The target is a carrier domain-containing protein from Micromonospora.

Target sequence: MIITFDEISARIRKAARRRGGDLVLTADSDLSELGLSSLEIADLVYGLEDSLDIVLDPAQAANVRTVGDLVALANAAAEQRA

Starting binder sequence: SEEELERRESQMTKEEFITFWEKITQIREASREGDPERGRAAFKELFDYMSSLVIKRRIAEIFAELFPELREEAEEAYREAVAAQ

Predicted structure:
């Protein structure tokens, strides 16, 4: 299973609901610069794990900084699931 | 501002983030195994660990989602935390 940048981006836009409008996201976009708090990031990852039935390593999740980092971490977890 | 306060109340240290994650995982595992006592224990540990009402509210919401039969217990814990402030 491959988790796409577009799927992760859609979840990020939902998590950043306070900002509304069109967020331009790239793999290098920094989650903290998008206005997401630590709780919002944790909640984003919780929803991702639940919907995709994967388990992320907490220490690795704590080091996620960019959208690309999150995509890579999610795909690594999904690969180990197989 | 009010937005800055809410954002500050939603921040966690790296240690808090890892703890949040570990305990939420324990609650989810307990839910999948049908073990409400294990889920309740992990919920109470995490809930009492966090000081922010914004974070506590989200923890209670997650617990109620994973254990719908214990929703009132989660809501009561949050109401008590609000009242204690």
């Amino acid at each position: 299973m491959i988790i796409t940048f577009d799927e992760i981006s859609a979840r990020i836009r939902k998590a950043a609901r306070r900002r509304g409008g069109d967020l331009v996201l790239t793999a290098d976009s920094d989650l903290s610069e998008l206005g997401l708090s630590s709780l919002e990031i944790a909640d984003l990852v919780y929803g991702l794990e639940d919907s995709l039935d994967i388990v992320l390593d907490p220490a690795q999740a704590a080091n996620v900084r960019t959208v690309g980092d999150l995509v890579a971490l999610a795909n690594a977890a999904a690969e180990q699931r197989a | 501002s009010e937005e800055e306060l809410e954002r500050r109340e939603s921040q966690m240290t790296k240690e808090e983030f890892i703890t949040f994650w570990e305990k939420i995982t324990q609650i989810r595992e307990a839910s999948r195994e049908g073990d409400p006592e294990r889920g309740r224990a992990a919920f109470k540990e995490l809930f009492d660990y966090m000081s922010s009402l914004v974070i506590k509210r989200r923890i209670a919401e997650i617990f109620a989602e994973l254990f719908p039969e214990l929703r009132e217990e989660a809501e009561e814990a949050y109401r008590e935390a609000v009242a204690a402030q």

All structures and binding effects described here are computed predictions, and none has been measured.

Were the binder to change phenylalanine 20 to leucine, the predicted result would be about the same binding. Phe20 packs against target Leu39 and Ala42, while leucine only grazes Ala42. The ring appears dispensable, but the starting design remains the incumbent.

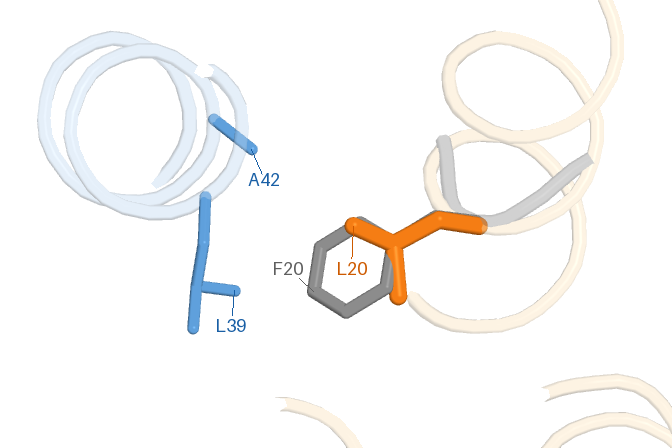
Phenylalanine 20 to leucine beside target Leu39 and Ala42, with the old side chain gray, the new one orange and target residues blue. Here and below, any dashes link polar atoms that lie close in one sampled model; only those that persist from model to model count as bonds in the text.

If glutamate 3 to alanine and arginine 32 to lysine are tested together, they should come out level with the incumbent. Binder position 3 nearly loses touch with target Arg18, and position 32 gives up its salt bridge to target Asp53. Neither contact seems essential.

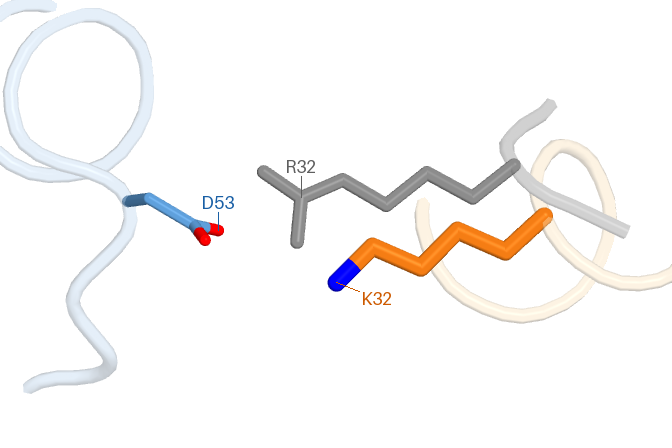
Arginine 32 to lysine, with target Asp53.

With arginine 38 to lysine, the binder's modelled hold is essentially unchanged. Neither side chain, on the binder's third helix, keeps a steady contact with the target.

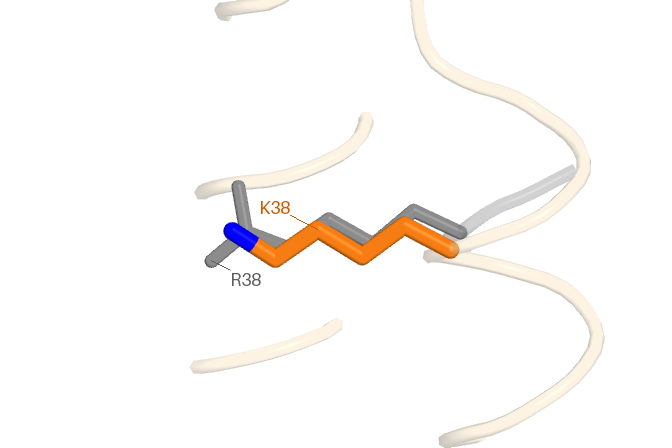
Arginine 38 to lysine, with no target residue near enough to draw.

Incorporating arginine 32 to lysine and leucine 66 to methionine is expected to leave affinity much as it is. The bridge to target Asp53 again lapses, while flexible Met66 packs against target Tyr46, which leucine only brushes. The effects may cancel, or both may be small.

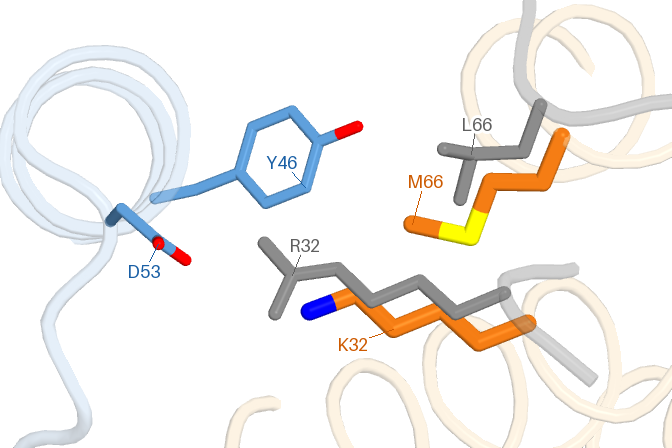
Leucine 66 to methionine and arginine 32 to lysine, with target Tyr46 and Asp53.

Changing glutamate 6 to glutamine and isoleucine 62 to valine would bring no real shift in predicted binding. Binder position 6 has no lasting target contact either way, and Val62, though one carbon smaller, still reaches target Tyr46.

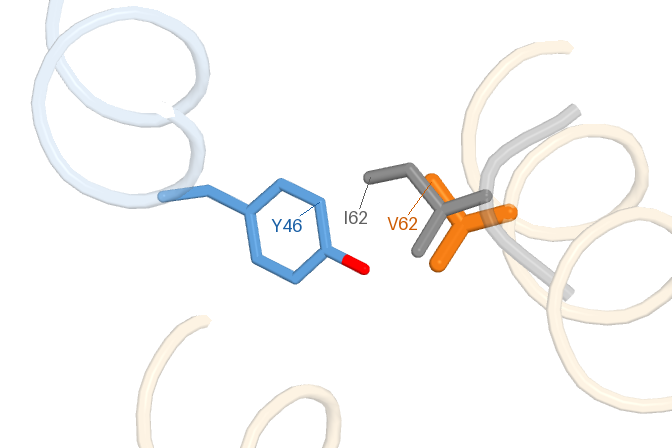
Isoleucine 62 to valine, with target Tyr46.

A trial of proline 36 to alanine should finish even with the incumbent. This third-helix position stays clear of the target. Elsewhere, binder Arg7 stops packing on target Gly35, at no evident cost.

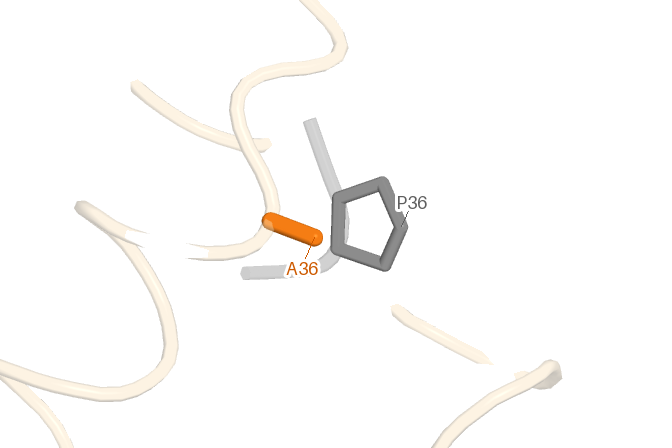
Proline 36 to alanine, with no target residue within drawing range.

With glutamate 3 to glutamine and arginine 32 to lysine, the computed grip stays about the same. Gln3 lets go of target Arg18, and binder Arg7 again loses its packing on target Gly35. This time Lys32 keeps the bridge to target Asp53, so the outcome is similar with or without that bridge.

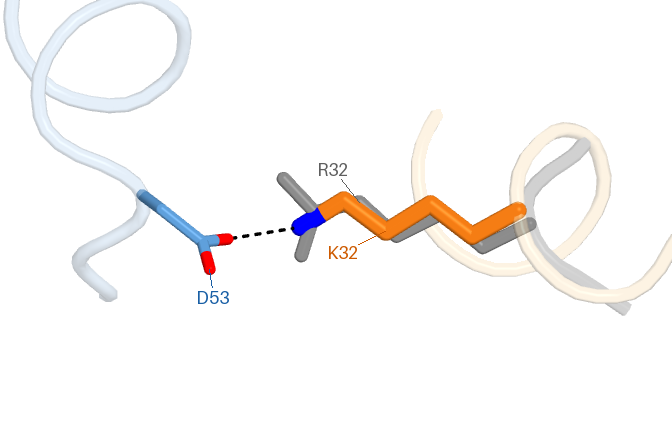
Arginine 32 to lysine, shown against target Asp53.

Incorporating tryptophan 21 to tyrosine is predicted to boost affinity. On the binder's second helix, Trp21 packs against target Ala42, Val45, Tyr46, Glu49 and Pro58 and hydrogen-bonds to Glu49. Tyrosine keeps that bond and trades the Ala42 and Tyr46 contacts for Leu56 and Ala61, while binder Arg32 switches its salt bridge from target Asp53 to Asp50. The smaller ring may fit this site more easily. The design with Tyr21 becomes the incumbent.

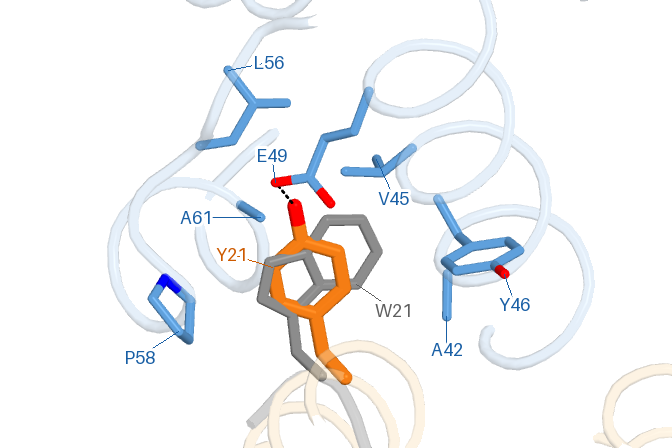
Tryptophan 21 to tyrosine, among target Ala42, Val45, Tyr46, Glu49, Leu56, Pro58 and Ala61.

Were the binder to take on glutamine 11 to tyrosine, the result would be a predicted loss of binding. Gln11, in the loop after the first helix, hydrogen-bonds to both the backbone and the side chain of target Ser38. Tyrosine keeps only the packing on target Ser37. Its rigid ring probably cannot reproduce the bonding geometry of the amide, and Gln11 stays.

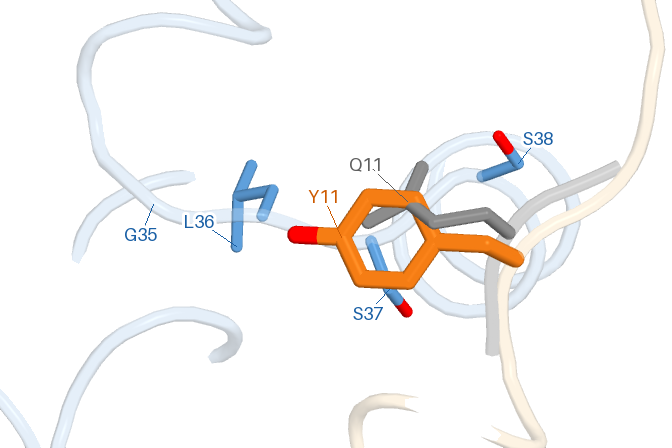
Glutamine 11 to tyrosine, beside target Gly35, Leu36, Ser37 and Ser38.

If serine 10 to asparagine and glutamate 22 to lysine are tested, the pair should fall behind the incumbent. Asn10 keeps serine's packing and backbone hydrogen bond with target Leu39, and adds contacts with target Ser37 and Ser38. Lys22 rests on target Pro58 as glutamate does. The contacts do not explain the setback, and either change could be responsible.

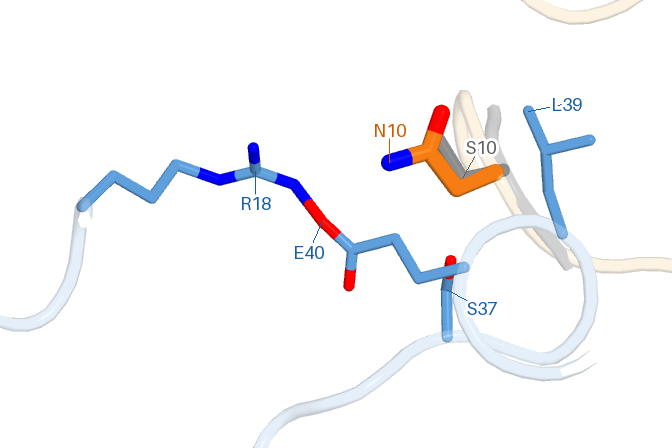
Serine 10 to asparagine, near target Arg18, Ser37, Leu39 and Glu40.

With glutamate 3 to proline and isoleucine 55 to tyrosine, the modelled hold loosens sharply. Position 3 has no steady target contact before or after, and Tyr55 still packs on target Leu39. However, binder Ser10 loses its backbone bond and packing with Leu39, and binder Gln11 comes off target Ser37. Proline may disturb the first helix, or the bulky ring may crowd Leu39; the trial cannot separate the two.

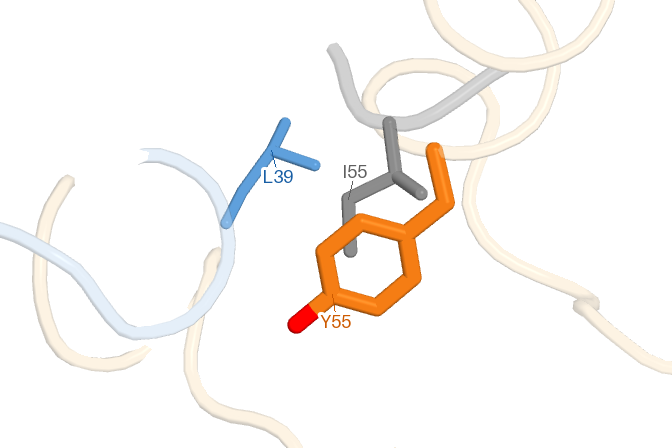
Isoleucine 55 to tyrosine, with target Leu39.

Incorporating phenylalanine 17 to tyrosine and arginine 58 to histidine is expected to reduce affinity greatly. Binder Phe17 lies on a nonpolar patch of target Ile41, Ala42, Ala61 and Ala62, and tyrosine loses Ile41. Binder Arg58 forms a salt bridge with target Asp43, which histidine replaces with a hydrogen bond and packing. A hydroxyl on a greasy surface and a lost charge pair are both plausible costs, though neither is tested alone.

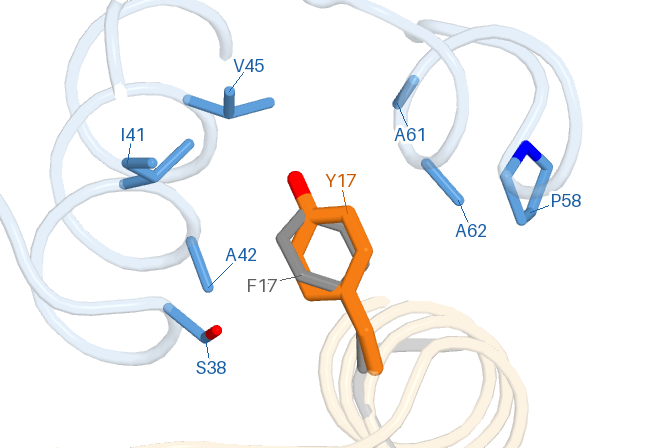
Phenylalanine 17 to tyrosine, with target residues including Ile41, Ala42, Ala61 and Ala62.

Were isoleucine 24 to valine introduced, predicted binding would hardly move. Both branched side chains pack on target Tyr46, so the extra carbon seems to matter little. The incumbent keeps Ile24.

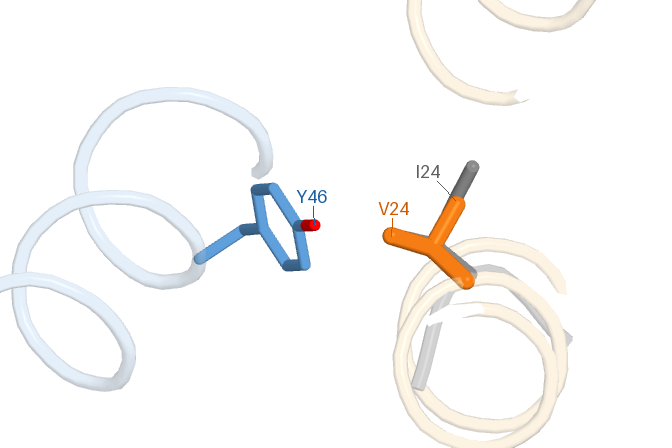
Isoleucine 24 to valine, with target Tyr46.

If threonine 25 to glutamine is tested, it should come out far ahead of the incumbent. Thr25 scarcely reaches target Glu49, whereas glutamine hydrogen-bonds to Glu49 and to the backbone of target Leu56. The longer side chain presumably spans a gap and ties the binder to both a target helix and the loop after it. Nearby, binder Tyr21 shifts its packing from target Leu56 to Tyr46, and binder Arg28 gains a salt bridge to target Asp50. Gln25 joins Tyr21 in the new incumbent.

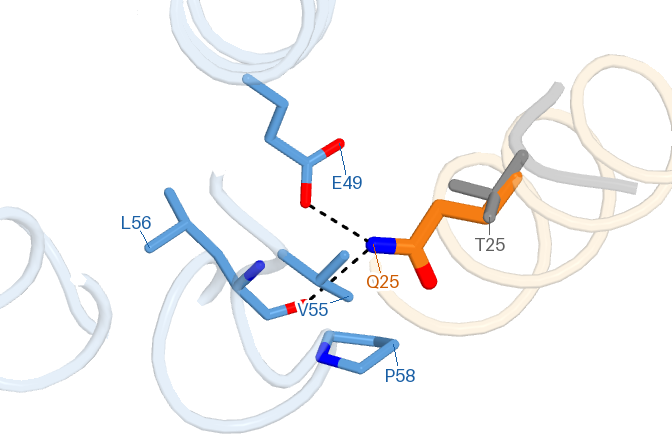
Threonine 25 to glutamine, with target Glu49, Val55, Leu56 and Pro58.

With tyrosine 21 to phenylalanine and isoleucine 24 to valine, the computed hold weakens. Lacking the hydroxyl, Phe21 loses the hydrogen bonds to target Glu49 and the backbone of target Val45, while Val24 stays on target Tyr46. Binder Arg28 and Arg32 also lose their bridges to target Asp50. Since Val24 alone is neutral in an earlier background, suspicion falls on position 21, where a ring may be worth its bulk only if it also hydrogen-bonds.

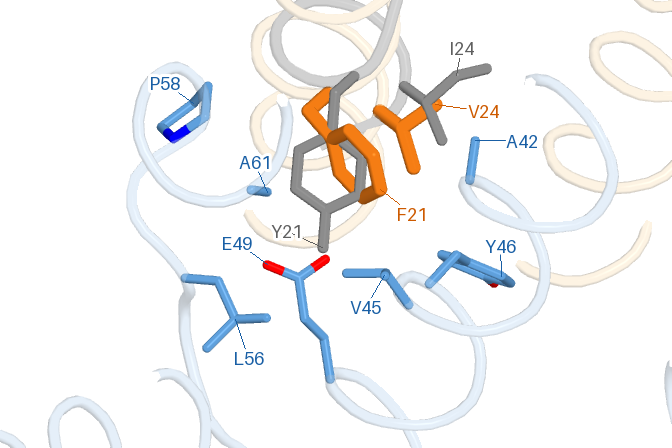
Tyrosine 21 to phenylalanine and isoleucine 24 to valine, with target residues including Val45, Tyr46 and Glu49.

Incorporating tyrosine 21 to valine and isoleucine 55 to valine is predicted to raise affinity. Val21 also forgoes the hydrogen bonds, packing only on target Val45 and Pro58, and binder Val55 packs on target Leu39, which isoleucine by now only skims. Binder Gln25 gains packing on target Glu49 and Val55, and binder Phe17 on target Ser38, although the salt bridges from binder Arg28 to target Glu49 and from binder Arg32 to target Asp50 disappear. Smaller side chains may let their neighbors settle closer, but the credit belongs to the pair. Both valines enter the incumbent.

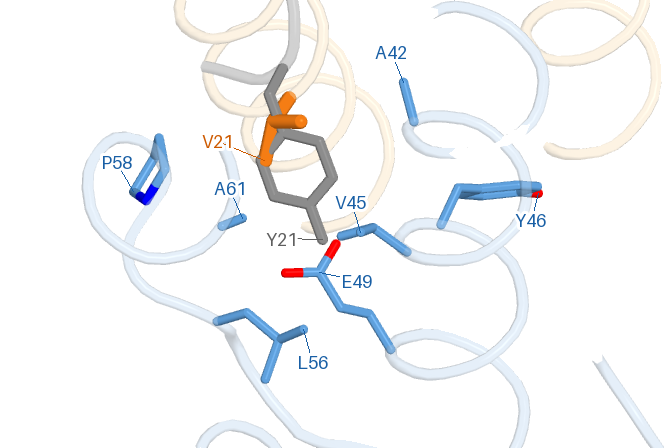
Tyrosine 21 to valine, with target residues including Val45, Glu49 and Pro58.

Were the binder to adopt arginine 7 to leucine, predicted binding would stay about the same. Arg7 packs on target Gly35 and hydrogen-bonds to its backbone, while leucine leans on target Ser37 instead. The two arrangements appear interchangeable, and Arg7 is retained.

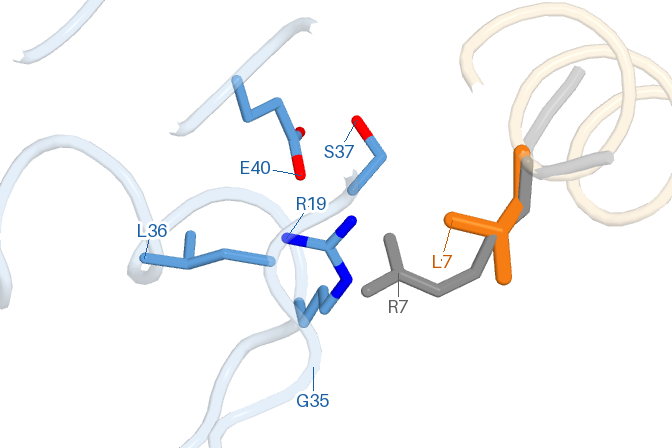
Arginine 7 to leucine, near target Arg19, Gly35, Leu36, Ser37 and Glu40.

The best design overall carries tryptophan 21 to valine, threonine 25 to glutamine and isoleucine 55 to valine. It is predicted to bind far better than the starting design, through a confidently modelled interface.

Final binder sequence: SEEELERRESQMTKEEFITFVEKIQQIREASREGDPERGRAAFKELFDYMSSLVVKRRIAEIFAELFPELREEAEEAYREAVAAQ

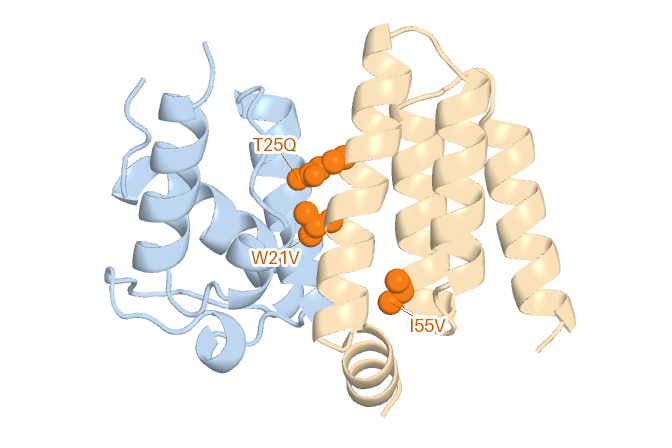
The final complex, with the target pale blue, the binder pale orange and the side chains that differ from the start as orange spheres.

Against this target, the predictions favor a nonpolar core with well-placed polar groups around it. Binder Phe17 covers target Ile41, Ala42, Ala61 and Ala62, and compact valines at binder positions 21 and 55 meet target Val45, Pro58 and Leu39. Binder positions 24, 62 and 66 offer nonpolar side chains to target Tyr46, with some latitude in size. The clearest single gains and losses concern amides: binder Gln25 reaching target Glu49 and the Leu56 backbone, and binder Gln11 bonding to target Ser38. Binder Ser10 holds target Leu39 through its backbone, and binder Arg28 and Arg58 supply positive charge to target Asp50, Asp53 and Asp43. Binder positions 7, 20 and 32 tolerate the replacements tried.

The predictions disfavor tyrosine at binder position 11, tryptophan at 21, and probably phenylalanine at 21. They also count against Asn10 with Lys22, and strongly against Pro3 with Tyr55 and Tyr17 with His58, though the blame within each pair remains unresolved.